Biochemist: The target is a bacterial ribosomal subunit interface protein: MIIQFNTGDVTFFEEDQQYFEKRLQGITKYLGKHAGDEDSVRIEVKLSKDKHHSGDKFHGKLYMTSPHGGKFMAEADNEDIKGLADKLKKSLREQVIKFNETH

The starting nanobody is: DVQLVESGGGLVQPGGSLRLSCAASGFTISNYFMGWFRQAPGKEREFIGSIVPDSDFTFYAVSEKGRFTISRDNSKNTLYLQMNSLRPEDTAVYYCAADKSKEGGDDWDYWGQGTLVTVSS

In silico complex, binder last:
């Protein structure tokens, strides 16, 4: 699994990156036969600051591409980076489980 | 009125290069996952690679081993596939596809009609 971060103007510390990587590791187990080799699953995480009047401070988009044309997208807002990673992972996991059940 | 039209296929010698184009109409390609597939005679359709929405982040099937490059020109609403070091096993009909990934998965909503690439001496 390869994860790329596009952080824009968001301050993104090494601890934040390590947390994201830890939360997203193992998503390949839910892909099962669709995961391919270790480097066959790729994720881009795009971060920005939330400028709307919500209480959330960060906006995140996650794009995942898997072997054989699998594509997944998650989007969330949160007041901190750690919670953002948790929301994005949860959404992604739910989509991958549904995909695996129908294929 | 969504349409994808591939072009640029043809006969090329082994070791040669070819650039395929996919002209899109009826939607803005930067808002979609865009992908390339191919199907050789008697084989299943094979994923080549994709480009994600709103980004230059590209993704390739491991089998391509760095010979192919996907790019997008948003001003022309066109997707490209640059193919280098072509081999006879690259002979196939090449398809462009698009999807917004509303539900996630490997189903793609829109497909072109394909362009034939023949790699032969």
């Amino acid at each position: 699994m390869i994860i790329q971060f596009n952080t824009g103007d968001v301050t993104f510390f090494e601890e934040d990156q390590q947390y994201f990587e830890k939360r997203l590791q193992g998503i390949t187990k839910y892909l099962g036969k669709h995961a391919g080799d270790e480097d066959s699953v790729r994720i881009e995480v795009k971060l920005s600051k939330d400028k709307h009047h919500s209480g959330d401070k960060f906006h995140g988009k996650l794009y995942m591409t898997s072997p054989h044309g699998g594509k997944f997208m998650a989007e969330a807002d949160n007041e901190d980076i750690k919670g953002l990673a948790d929301k994005l992972k949860k959404s992604l996991r739910e989509q991958v489980i549904k995909f695996n059940e129908t294929h | 009125d969504v349409q994808l039209v591939e072009s640029g296929g043809g006969l090329v010698q082994p070791g040669g290069s070819l650039r395929l184009s996919c002209a899109a109409s009826g939607f803005t390609i930067s808002n979609y996952f865009m992908g390339w597939f191919r199907q050789a005679p008697g084989k299943e359709r094979e994923f080549i690679g994709s480009i994600v929405p709103d980004s230059d982040f590209t993704f390739y099937a491991v089998s391509e081993k760095g010979r192919f490059t996907i790019s997008r020109d948003n001003s022309k609403n066109t997707l490209y596939l640059q193919m280098n070091s072509l081999r006879p096993e690259d002979t196939a009909v090449y398809y462009c596809a698009a999807d917004k990934s509303k539900e996630g998965g490997d189903d793609w909503d829109y497909w072109g009609q394909g362009t034939l690439v023949t790699v032969s001496s």

Structural biologist: The structures here are computed, so every effect on binding is a prediction, not a measurement.

Biochemist: Numbering each chain sequentially, what does the first trial, G104P/D106T in the binder's CDR3, do?

Structural biologist: Computed binding goes down. G104 only grazes the target, while D106 rests against target F99 and hydrogen-bonds to target H103. The variant has no reliable placement, and neither swap can be blamed alone.

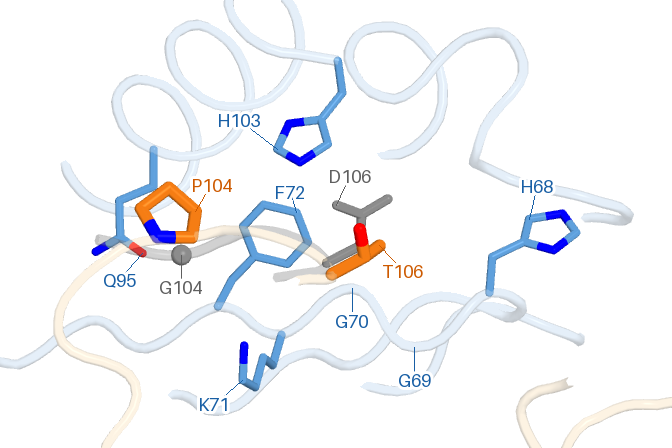
G104P/D106T near target K71, F72 and H103, with old side chains gray, new ones orange and target residues blue. Only one of the repeated predictions is pictured each time, with dashes for its possible hydrogen bonds; some don't hold up in repeat predictions, and the text doesn't count them.

Biochemist: What about S55Y/D99Q, in CDR2 and CDR3?

Structural biologist: It is a poorer predicted binder. S55 hydrogen-bonds to target E44, and D99 forms a salt bridge with target K71. The new contacts are uncertain, but neutral glutamine cannot preserve that charge pair.

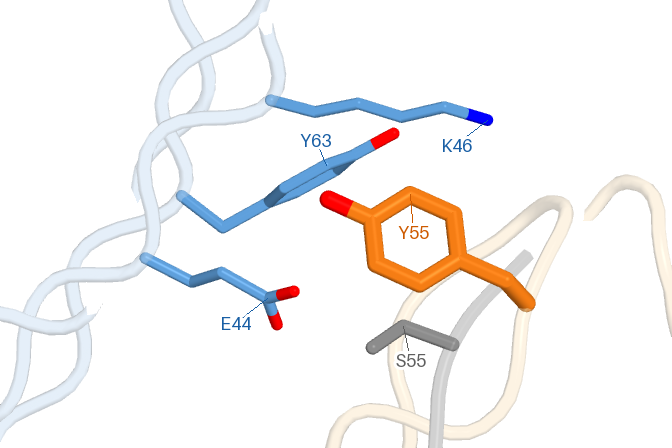
S55Y beside target E44, K46 and Y63.

Biochemist: And G104L alone?

Structural biologist: The modelled interface deteriorates. Glycine sits at the edge of target K71, F72 and Q95, but the leucine variant finds no convincing pose, so contacts don't explain the loss.

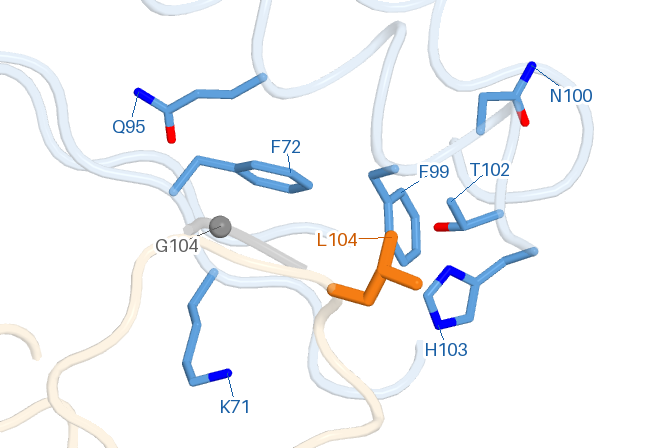
G104L laid onto the earlier design's pose, near target F72, Q95 and F99.

Biochemist: Next door, G105S?

Structural biologist: It is inferior by the score. G105 hydrogen-bonds to target K71 through its backbone. Serine could in principle do likewise, but its placement is unreliable and the cause unclear.

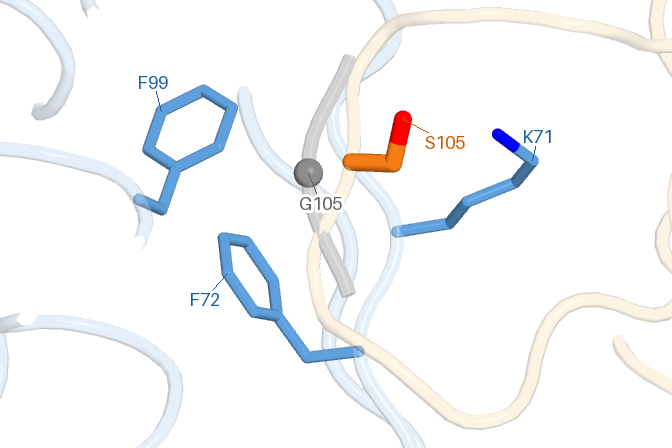
G105S near target K71, F72 and F99.

Biochemist: How does P53E in CDR2 fare?

Structural biologist: Computed binding drops. Proline lies against target Y63. Glutamate replaces a rigid, nonpolar ring with a flexible, charged chain that may suit this aromatic surface less, though its position is unresolved.

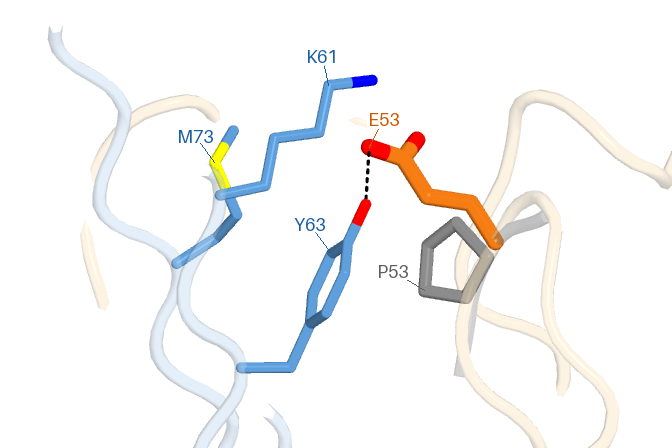
P53E near target K61, Y63 and M73.

Biochemist: What happens with F59N/G104L?

Structural biologist: The modelled interface improves greatly, and this replaces the start as the working design. In CDR2, F59 lies over target S40, R42, T65 and S66. Asparagine keeps the R42 contact and adds hydrogen bonds to the S40 and T65 backbones and the T65 side chain. L104 now nestles among target M64, F72, Q95, V96 and F99, a largely hydrophobic patch suited to leucine, and its backbone bonds to Q95. Binder D106 loses its hold on target F99 and H103. Since G104L alone is unfavorable and F59N is never tried alone, the credit belongs to the pair.

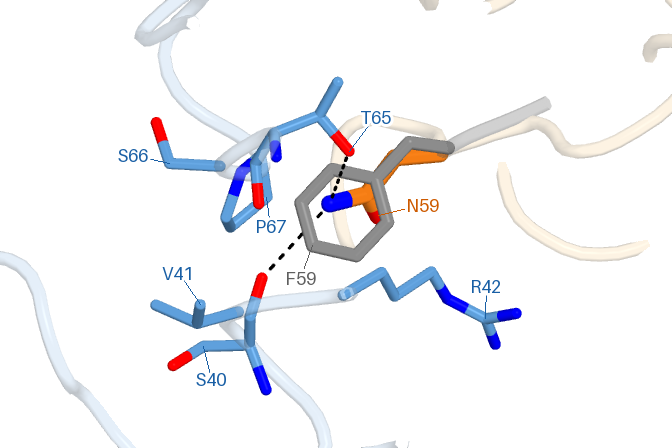
F59N among target S40, R42, T65 and S66.

Biochemist: From there, S50G/D99Y?

Structural biologist: Computed binding falls sharply, with no dependable pose. S50 in CDR2 only brushes target T65, whereas D99 pairs with target K71. Losing that charge is a plausible cause, but the trial doesn't isolate it.

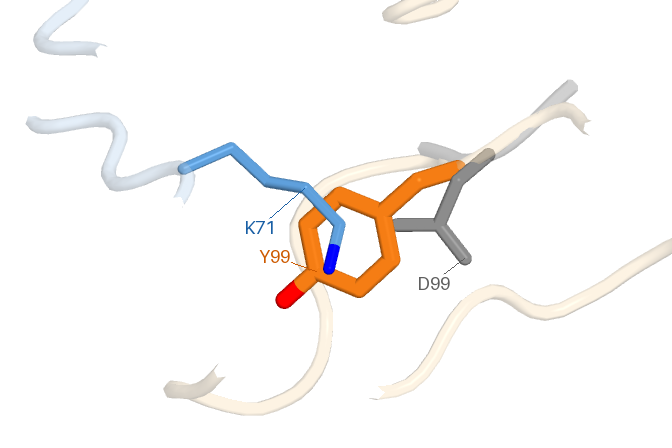
D99Y beside target K71.

Biochemist: And P53V/D54F in CDR2?

Structural biologist: That is a far poorer predicted binder. The swaps remove the proline against target Y63 and the aspartate's salt bridge to target K46. Phenylalanine cannot complement lysine's charge, and where the new side chains settle is unknown.

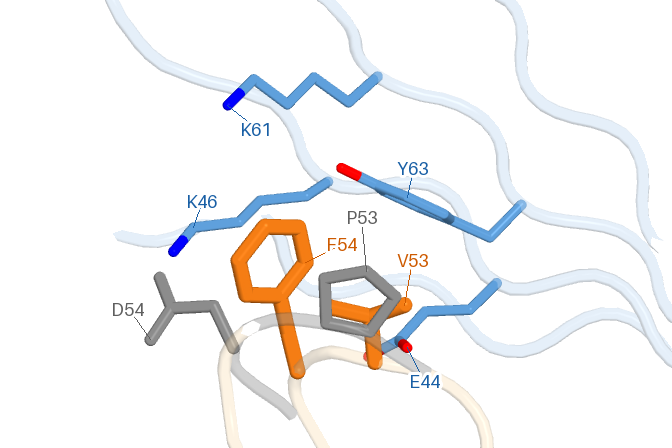
P53V/D54F near target K46, K61 and Y63.

Biochemist: What does P53F/L104F give?

Structural biologist: The modelled interface deteriorates. F53 still meets target Y63, and F104 keeps most of leucine's partners but loses target V96. A flat ring may fit that patch less well, although contacts appear elsewhere and either swap could be responsible.

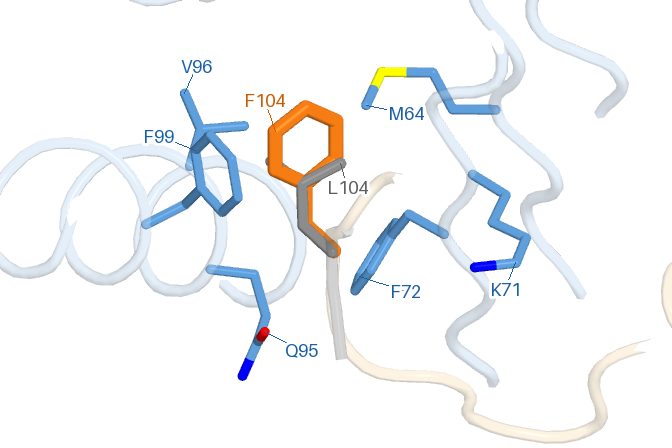
L104F among target M64, F72, V96 and F99.

Biochemist: How about D99Y/G105Y?

Structural biologist: It is far inferior by the score. Both original residues grip target K71, by charge and by backbone bonds respectively. Two bulky rings may disrupt that arrangement, but no trustworthy pose shows how.

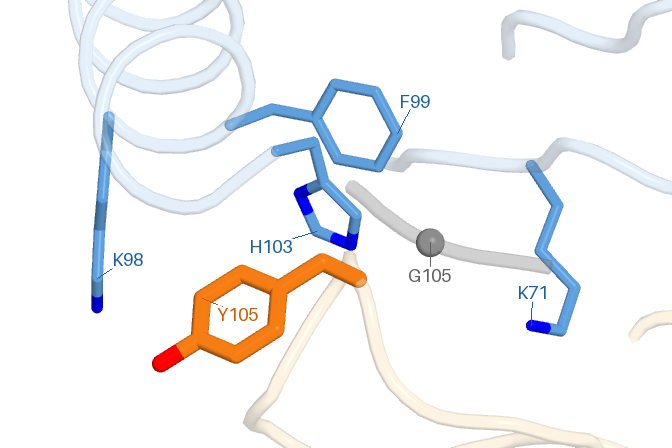
G105Y laid onto the earlier design's pose, near target K71, K98 and F99.

Biochemist: And T58S/D107Y?

Structural biologist: Computed binding is essentially unchanged, so the working design stays. Either residue at 58 just skims target R42. Position 107 bonds to target K71 through its backbone, which probably explains why tyrosine serves as well.

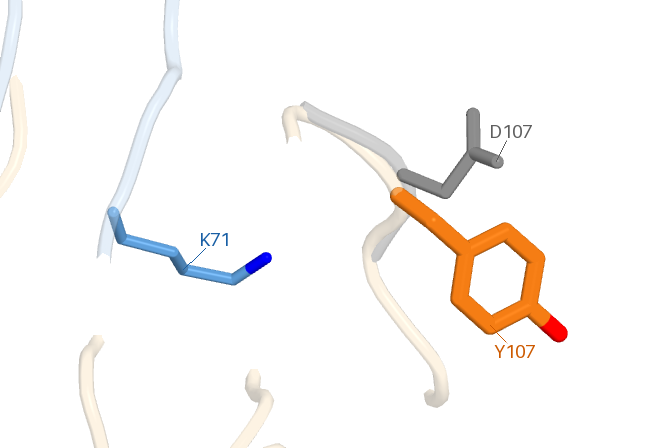
D107Y beside target K71.

Biochemist: What comes of F33M/P53F?

Structural biologist: The modelled interface deteriorates badly. F33 in CDR1 spans target Y63, T65, K71, F72 and M73, and P53 also touches Y63. The variant cannot be placed with confidence. Flexible methionine may be a poor substitute for that broad ring, but P53F could contribute.

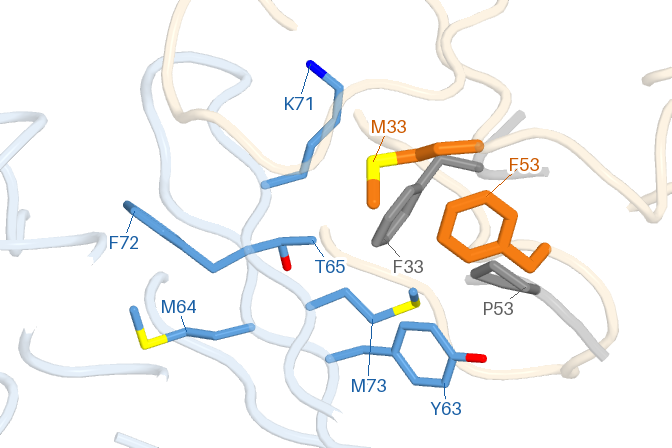
F33M/P53F near target Y63, K71, F72 and M73.

Biochemist: Then F57R/N59W?

Structural biologist: Computed binding goes down steeply, leaving the pose undefined. F57 covers target Q4, R42, I43 and E44, so arginine there might be repelled by R42. Tryptophan is also unlikely to reproduce N59's hydrogen bonds to target S40 and T65.

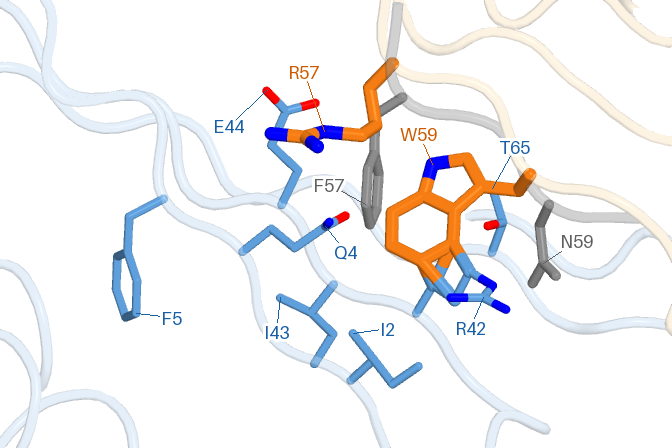
F57R/N59W near target Q4, R42, E44 and T65.

Biochemist: Back in CDR3, G105S/D106E?

Structural biologist: This is a better predicted binder and becomes the working design. S105 keeps the backbone bonds to target K71. Where D106 hardly reaches the target, the longer glutamate lies against target G69 and F99. Binder N59 and L104 also gain packing on target T65 and K71, respectively. The extra reach may help, but G105S is tried alone only in the starting design, so its share here is unknown.

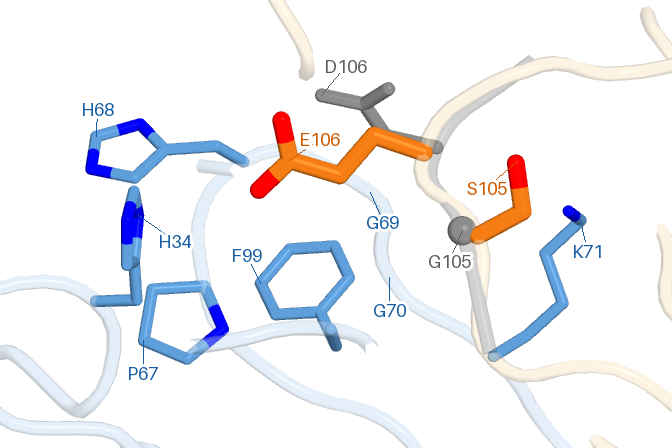
G105S/D106E near target G69, K71 and F99.

Biochemist: What about N59D/D107W?

Structural biologist: It is about level by the score and isn't kept. D59 trades the bonds to the target's backbone for a salt bridge with target R42, perhaps an even exchange. W107 retains the backbone bond to target K71.

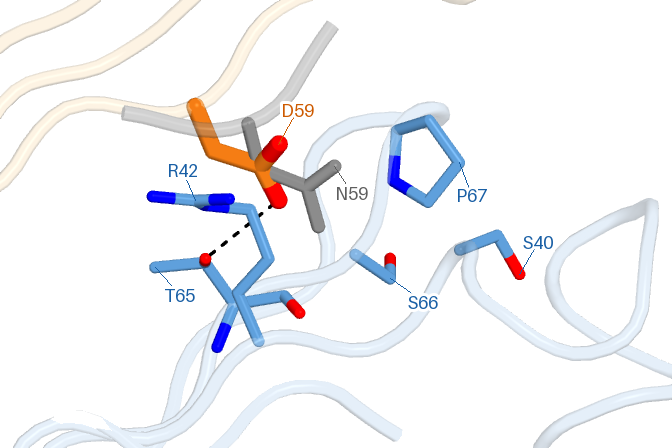
N59D near target S40, R42 and T65.

Biochemist: And D54G/F57D?

Structural biologist: Computed binding plunges. G54 offers target K46 a backbone hydrogen bond but no salt bridge. D57 scarcely reaches target Q4 and E44, giving up the ring's broad coverage and bringing a negative charge near E44. Both losses probably matter.

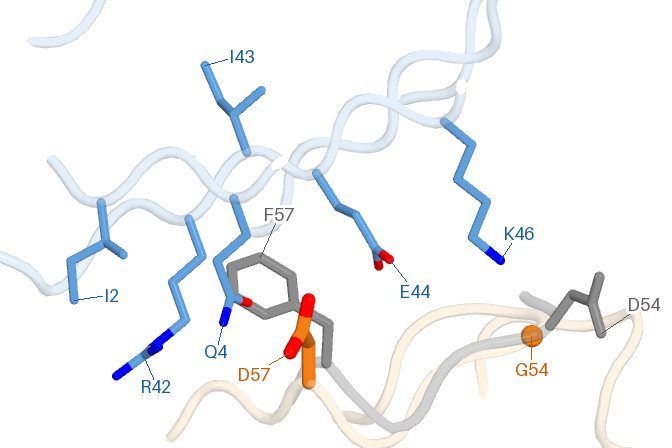
D54G/F57D near target Q4, R42, E44 and K46.

Biochemist: How does S55N/N59Y compare?

Structural biologist: The modelled interface holds about steady, and the working design stays. N55 keeps the hydrogen bond to target E44 and touches target Y63. Y59 still bonds to target S40's backbone and lies along R42, T65, S66 and P67, so packing may offset the lost bonds to T65. Binder D54 switches its salt bridge from target K46 to K61.

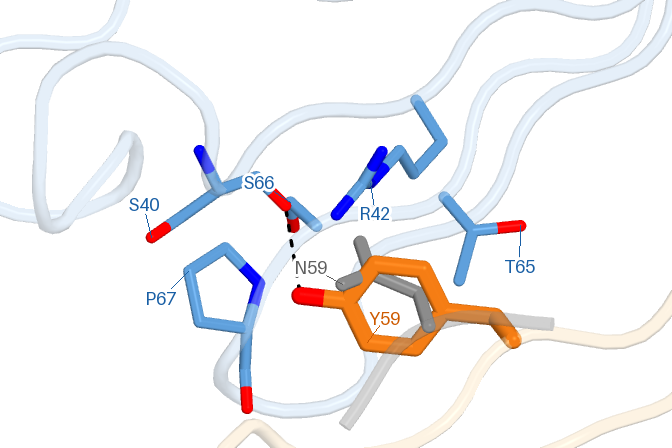
N59Y near target S40, R42, T65 and P67.

Biochemist: And I29F in CDR1?

Structural biologist: Computed binding goes up, and the swap is kept. Neither residue makes lasting contact with the target, so direct contacts don't explain it. Binder S101 gains packing on target K71 and a backbone bond to target M73, while N59 loses its packing on target T65. An indirect adjustment of the loops is possible.

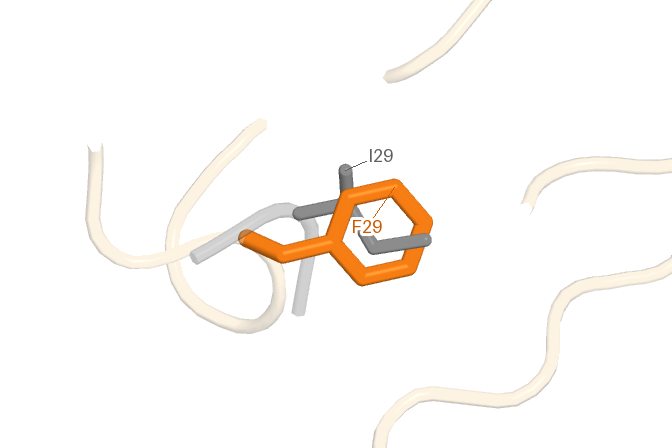
I29F, with no target residue close enough to draw.

Biochemist: Which design is best overall?

Structural biologist: The one carrying I29F/F59N/G104L/G105S/D106E, a far better predicted binder than the start: DVQLVESGGGLVQPGGSLRLSCAASGFTFSNYFMGWFRQAPGKEREFIGSIVPDSDFTNYAVSEKGRFTISRDNSKNTLYLQMNSLRPEDTAVYYCAADKSKELSEDWDYWGQGTLVTVSS

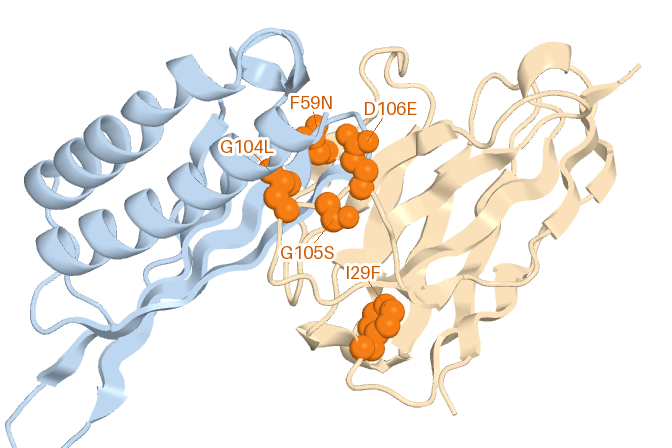
The final complex, with the target pale blue, the binder pale orange and side chains that differ from the start as orange spheres.

Biochemist: So what does this target want from a binder?

Structural biologist: The predictions favor surrounding target K71 with an acid at binder position 99, backbone hydrogen bonds from 105 and 107, and the ring of W108. They favor aromatic rings at 33 and 57 across the target's strands, proline at 53 against target Y63, an acid at 54 near the target's lysines, and a hydrogen-bonding residue at 55 for target E44.

Some preferences come in pairs: leucine at 104, in the hydrophobic patch between the target's strands and helix, with asparagine at 59; and serine at 105 with glutamate at 106. Phenylalanine at 29 seems to help indirectly. In the combinations tried, 59 also accepts aspartate or tyrosine, and 107 accepts large aromatics.

The predictions argue against removing the acids at 54 and 99, replacing the rings at 33 and 57, or changing P53, though most of that evidence comes from paired swaps. They also caution against discarding a swap after one trial, since G104L and G105S each lower computed binding alone yet belong to the best design.